Interviewer: The target is a cupin type-2 domain-containing protein from Oscillospiraceae.

Target sequence: MYTLSENCPRKDVCVQNGKGLIHIKDLTDKEGLYGHGRMFAHVTVDPGCSIGYHNHEHETEFYYIIKGEAVFNDDGKEVIVHAGDICATGYGHYHGLENRTEEPVELIALIVME

Starting minibinder sequence: QNYPPDSPLGLLALLIRLQERKVRQARRAGAPRSTQATRRRQLRELRRFFARLAASEAAERARRLGLSPSASQ

In silico complex, binder last:
């Protein structure tokens, strides 16, 4: 199955009480994950914006950074991540991501259900 | 199988290849056992997700073509 980029649903939302609006392009439709995951998206975090610090239960969220530099908060420890880095958080652990630079950060977000 | 790079299965195949590299790098560098185990567990999660997603797509395709067992009801 595939969806052309121009046909992918898009939304701009405040994510987990973070700063600013996060640009989310869903890479599959509602049925495309068949209950095995709940998000598979291309995500853009503009300068000064963030995905708020939060946890995951019974699921794992992967961030694959494809462009830019972000501050990844890993259970309270801040780590700088760049293009090519993959992050994973699940099962009661907390994370967040902030763009403290002057250029957009782009990543693939995938949430895999238990 | 050959999946388009911008499709869900194509992107997931890319993520799996990248995670495979992370597993190999940790092994070759002699990283702590816990680090290696975590990377291998995450690779298994991605592979399981890929397999389940592919199976669900195949079942849906079969259903649309009238090949599903439920179509015999």
């Amino acid at each position: 199955m595939y969806t052309l980029s121009e046909n992918c649903p898009r939304k701009d939302v405040c994510v987990q009480n973070g700063k600013g609006l996060i640009h989310i392009k869903d890479l599959t439709d509602k049925e495309g994950l068949y209950g095995h995951g709940r998000m598979f998206a291309h995500v853009t975090v503009d300068p000064g914006c963030s995905i708020g610090y939060h946890n995951h239960e019974h699921e794992t969220e992967f961030y694959y950074i494809i462009k830019g530099e972000a501050v990844f908060n890993d259970d309270g420890k801040e780590v700088i991540v760049h293009a090519g880095d993959i992050c994973a958080t699940g099962y009661g652990h907390y994370h967040g991501l902030e763009n403290r630079t002057e250029e957009p950060v782009e990543l693939i977000a995938l949430i895999v259900m238990e | 199988q050959n999946y388009p790079p911008d499709s869900p299965l194509g992107l997931l195949a890319l993520l799996i290849r990248l995670q495979e590299r992370k597993v190999r790098q940790a092994r070759r560098a002699g990283a702590p056992r816990s680090t290696q185990a975590t990377r291998r567990r995450q690779l298994r999660e991605l592979r399981r997700f890929f397999a389940r997603l592919a199976a669900s797509e195949a079942a849906e395709r079969a259903r649309r073509l009238g090949l599903s067992p439920s179509a015999s009801q």

All structures and binding outcomes here are computed predictions, not measurements.

Is the binder change L15V an improvement or a regression?

Designer: Neither; predicted binding is on par. In the binder's first helix, leucine rests against target Y64, and valine touches both Y64 and I86. A smaller hydrophobic side chain seems adequate, but the parent sequence keeps leucine.

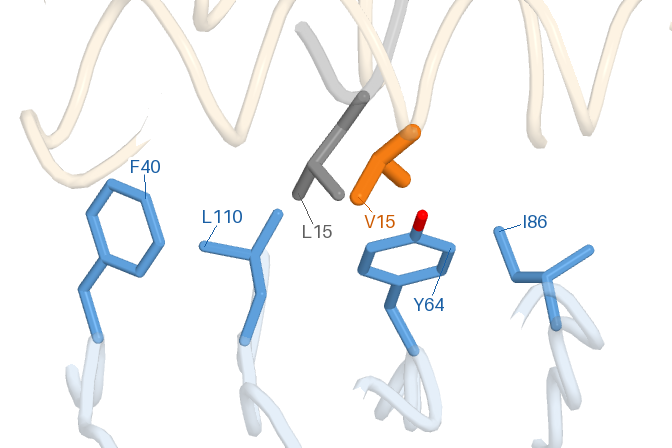
L15V near target F40, Y64, I86 and L110, with the old side chain gray, the new one orange and target residues blue. Dashes in these pictures mark polar contacts in a single prediction; the discussion ignores those that don't recur across predictions.

Interviewer: Is binding preserved in the S7W+L46W mutant?

Designer: No, it's predicted to fall. S7, in a binder loop, has no steady partner, while L46, in the second helix, meets target F62. The mutant has no reliable pose. Crowding at F62 is plausible, but neither change can be singled out.

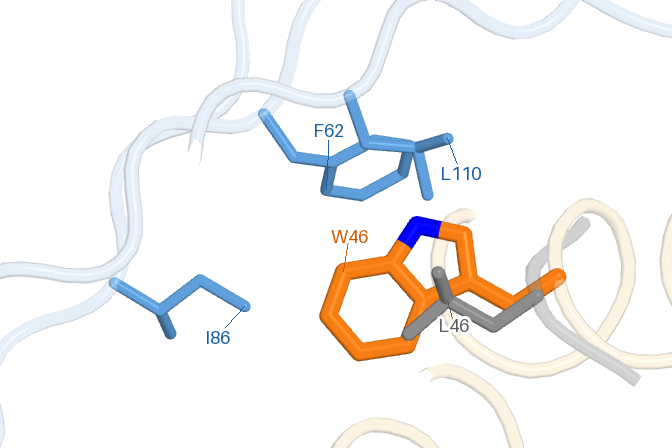
L46W overlaid on the parent's pose, near target F62, I86 and L110.

Interviewer: Tell me whether L12W affects binding.

Designer: It seems to: modelled binding weakens. This first-helix leucine lies against target F40. Tryptophan may be too bulky there, though its placement is uncertain.

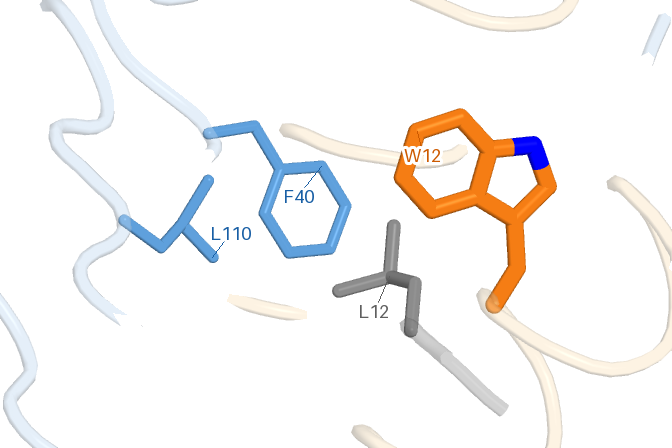
L12W overlaid on the parent's pose, near target F40 and L110.

Interviewer: Is E60I a step forward or back?

Designer: A predicted step back. E60, in the second helix, touches target Y34. Isoleucine gives up glutamate's charge and flexibility, but without a dependable pose the cause stays open.

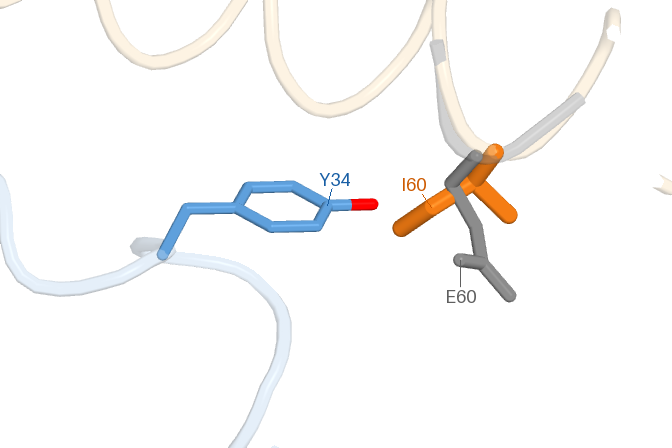
E60I overlaid on the parent's pose, beside target Y34.

Interviewer: Does binding hold up with F49Q?

Designer: No, it's predicted to drop sharply. The second helix sets this ring against target H36, L110 and V112. The mutant can't be placed reliably, but polar glutamine probably suits that largely hydrophobic patch poorly.

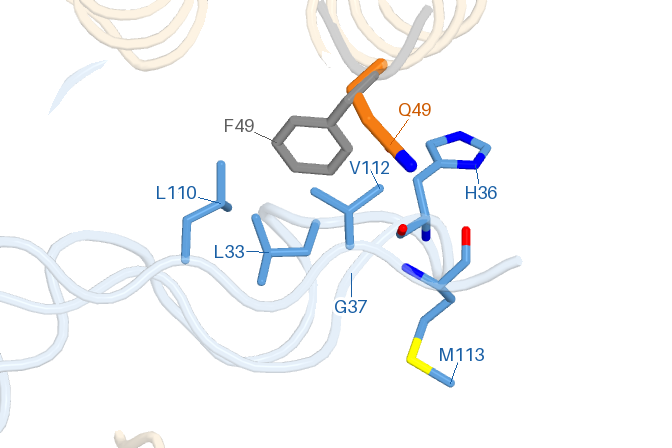
F49Q overlaid on the parent's pose, near target H36, L110 and V112.

Interviewer: Does L12N+L53S make a difference?

Designer: Yes, computed binding is far weaker, with no settled pose. In the parent sequence, L12 covers target F40, and L53 covers target L33 and Y34. Small polar replacements probably sacrifice hydrophobic packing, though their effects can't be separated.

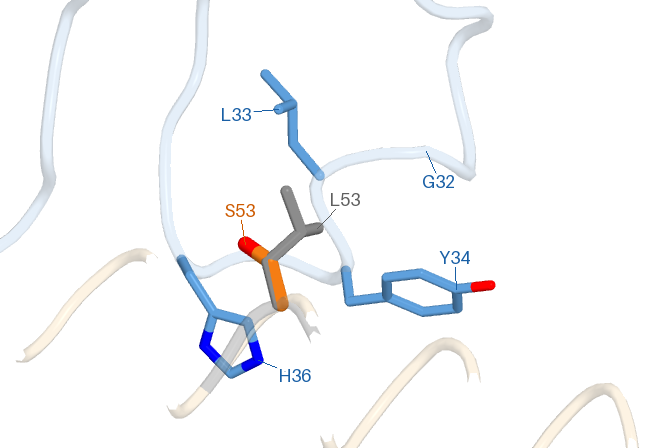
L53S overlaid on the parent's pose, near target L33, Y34 and H36.

Interviewer: Is L18A+E45L better or worse than the parent sequence?

Designer: Far better in predicted binding, and it becomes the parent sequence. In the first helix, A18 keeps leucine's contact with target Y64 and adds I86. In the second, E45 only grazes target T60, F62 and Y91, whereas L45 settles against target T60 and E114.

Elsewhere, binder R41 gains a salt bridge to target E114, binder R21 hydrogen-bonds to the backbone of target G84, and binder L15 reaches target L110, although binder L11 leaves target F40. Less bulk at 18 may let the helix sit closer, and removing a negative charge near E114 may ease repulsion. Neither change can claim the gain alone.

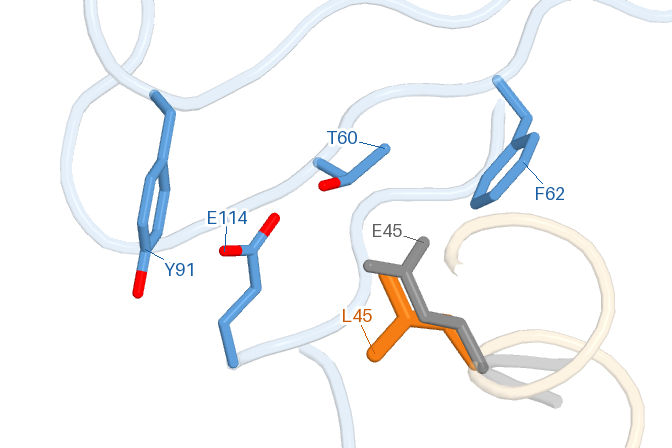
E45L near target T60, F62, Y91 and E114.

Interviewer: Is binding maintained with L15R?

Designer: No, a large loss is predicted. L15 now nestles among target Y64, I86, I108 and L110. No trustworthy pose emerges, but burying a charge among those side chains is probably costly.

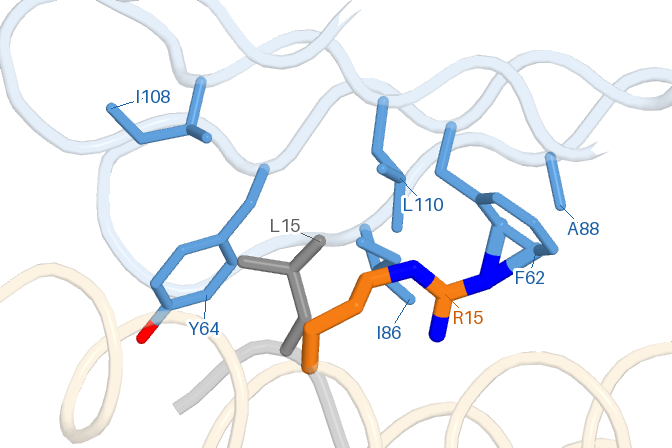
L15R near target Y64, I86, I108 and L110.

Interviewer: Does E60V alter binding?

Designer: It seems to: predicted binding weakens greatly, and the pose is uncertain. E60 only brushes target Y34 in this parent sequence, so contacts don't explain such a loss. Valine and isoleucine both branch near the backbone, which may unsettle the helix.

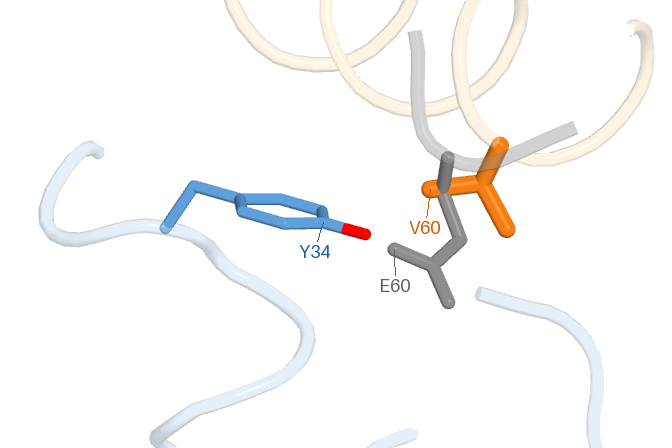
E60V overlaid on the parent's pose, beside target Y34.

Interviewer: Is Q19V a gain or a loss?

Designer: Neither; it's predicted to bind similarly and isn't kept. Both side chains reach target I86 from the first helix. Binder K22 loses its hydrogen bond to that residue's backbone, with little apparent net cost.

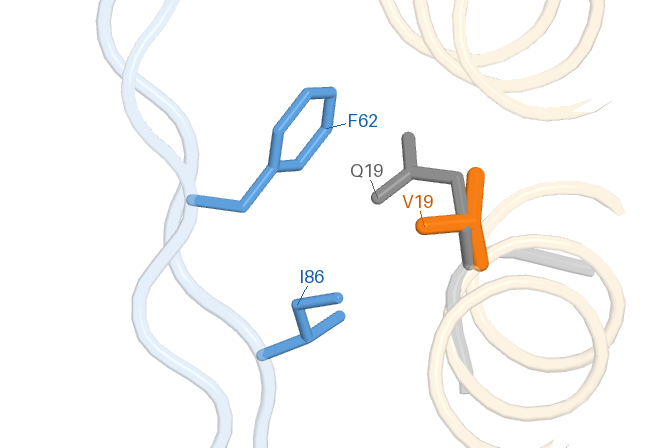
Q19V near target F62 and I86.

Interviewer: Does the S56D mutant retain binding?

Designer: Yes, essentially, in the prediction. Serine and aspartate both lean on target Y34 from the second helix, so the charge seems tolerated. Serine stays.

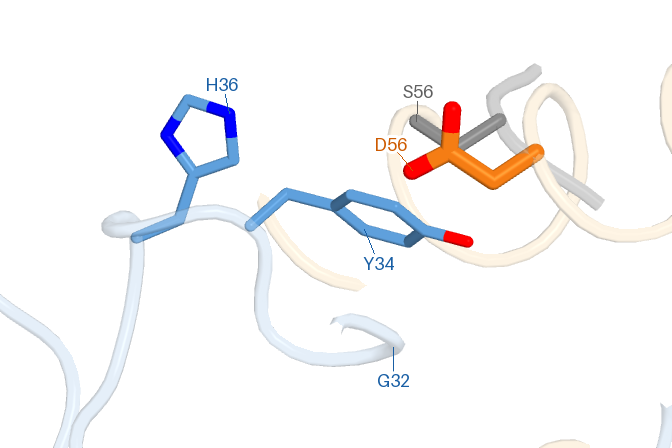
S56D near target G32, Y34 and H36.

Interviewer: Tell me whether Q42F matters.

Designer: It appears to: modelled binding is much weaker. Like glutamine, phenylalanine meets target F62 and A88 from the second helix. In the first helix, however, L15 loses target I108, and K22 loses its bond to the backbone of target I86. The ring may shift the binder, but Q19V sheds that same bond harmlessly, so the explanation is incomplete.

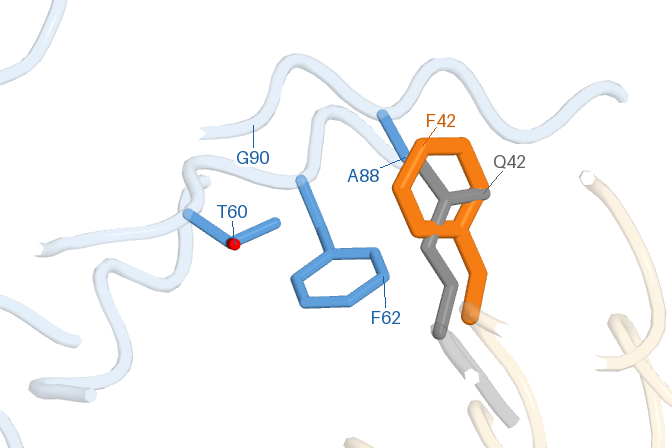
Q42F near target T60, F62 and A88.

Interviewer: Is L12V an improvement or a regression?

Designer: A predicted improvement, and it joins the parent sequence. Leucine by now only skims target F40 and L110, while valine sits against F40. Binder L11 also regains that ring, though binder L15 loses target I108. Given the tryptophan result, a compact side chain seems to fit best.

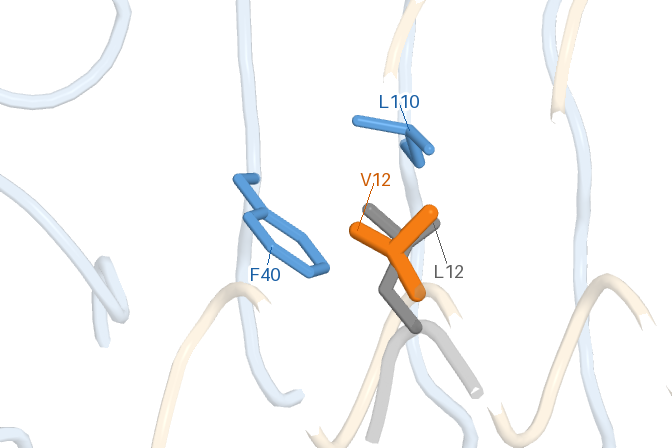
L12V near target F40 and L110.

Interviewer: Is binding preserved with L45N+R48H?

Designer: Yes, computed binding is about level, and neither change is kept. N45 trades leucine's packing against target T60 and E114 for a hydrogen bond to T60. R48 lightly touches target M113 and E114, whereas H48 has no steady partner. Binder P8 gains target Y2, and binder Q42 loses target F62. Position 45 apparently needn't be hydrophobic.

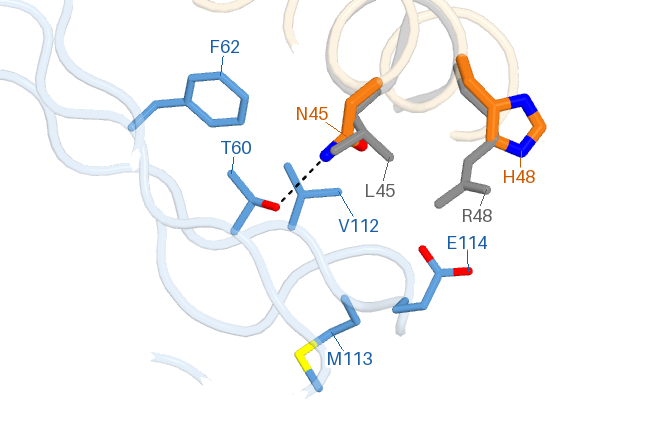
L45N+R48H near target T60, F62, M113 and E114.

Interviewer: Does L14Q affect binding?

Designer: It seems to: predicted binding improves, so this becomes the parent sequence. The first-helix leucine rests on target Y64, which glutamine hardly reaches. Meanwhile, binder P8 gains target Y2, and binder R41 both lies against and hydrogen-bonds to target Y91. The benefit may be indirect, through a small shift in how the binder sits.

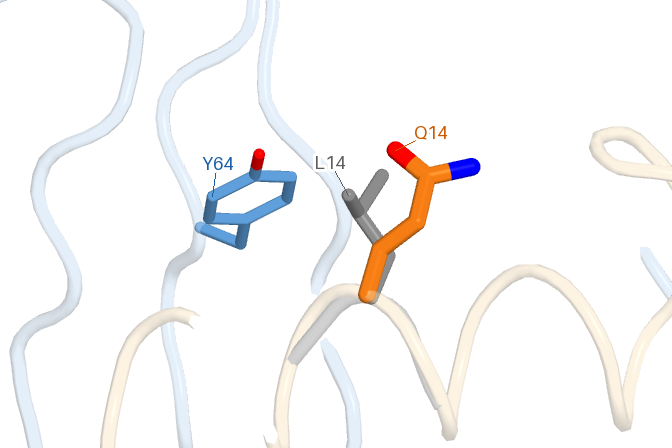
L14Q beside target Y64.

Interviewer: Does L15W+L45V come out ahead or behind?

Designer: Behind in predicted binding. W15 keeps leucine's contacts with target Y64, I86 and L110 and adds F62 and I108. V45 retains target T60 and swaps E114 for F62, Y91 and V112. Despite further gains elsewhere, binder P8, V12 and A18 lose target Y2, F40 and Y64, respectively. Tryptophan may displace the first helix, though valine could share the blame.

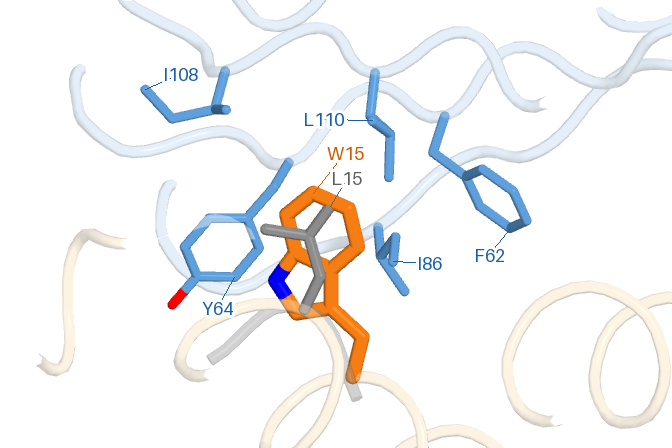
L15W near target F62, Y64, I86, I108 and L110.

Interviewer: Does binding hold with L53D?

Designer: No, it's expected to fall steeply. Leucine fits against target L33 and Y34 from the second helix, while aspartate makes only glancing contacts there. A short, charged side chain probably can't replace that hydrophobic packing, even with binder Q14 gaining target Y64.

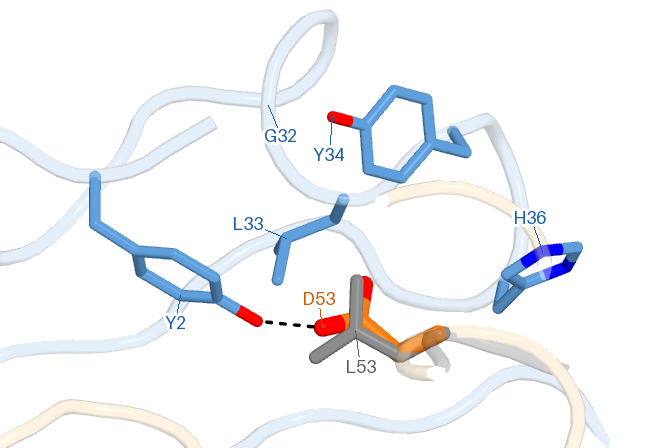
L53D near target Y2, G32, L33, Y34 and H36.

Interviewer: Tell me whether R52L affects binding.

Designer: It doesn't appear to in the prediction. This second-helix arginine lies against target H36 and makes a backbone hydrogen bond to it. Leucine keeps only the packing, which seems sufficient. Arginine stays.

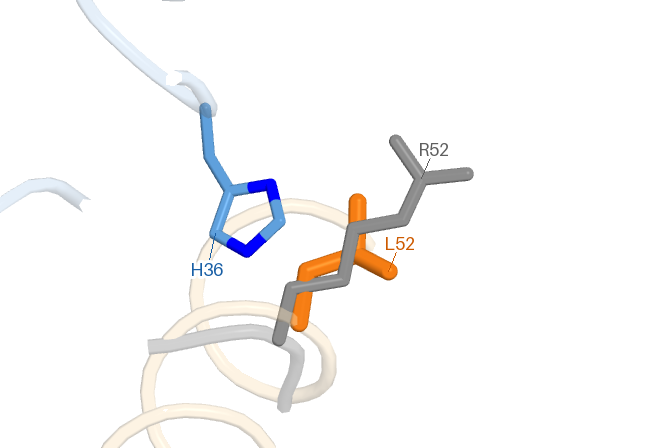
R52L beside target H36.

Interviewer: Which design is best overall?

Designer: The one carrying L12V+L14Q+L18A+E45L. It's predicted to bind far better than the start, with a confidently modelled interface.

Its sequence: QNYPPDSPLGLVAQLIRAQERKVRQARRAGAPRSTQATRRRQLRLLRRFFARLAASEAAERARRLGLSPSASQ

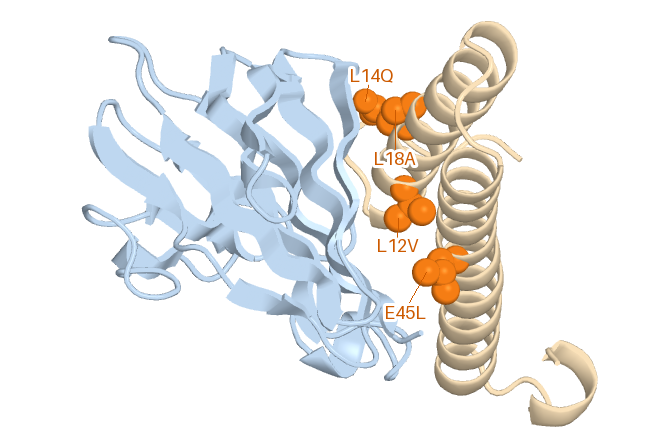
The final complex, with the target pale blue, the binder pale orange and side chains that differ from the start as orange spheres.

Interviewer: What does this target want from a binder?

Designer: The predictions favor hydrophobic anchors on both helices: leucine, or probably valine, at 15 against target Y64, I86 and L110; phenylalanine at 49 against target H36, L110 and V112; and leucine at 53 against target L33 and Y34. Around these, they favor compact valine at 12 beside target F40, glutamine at 14, and alanine at 18 paired with leucine at 45, where asparagine may also serve.

They support keeping binder Q42 and E60 and, less certainly, L46, while 19, 52 and 56 tolerate the replacements tried. They argue against charge at 15 or 53, glutamine at 49, aromatic bulk at 12 or 42, and valine or isoleucine at 60.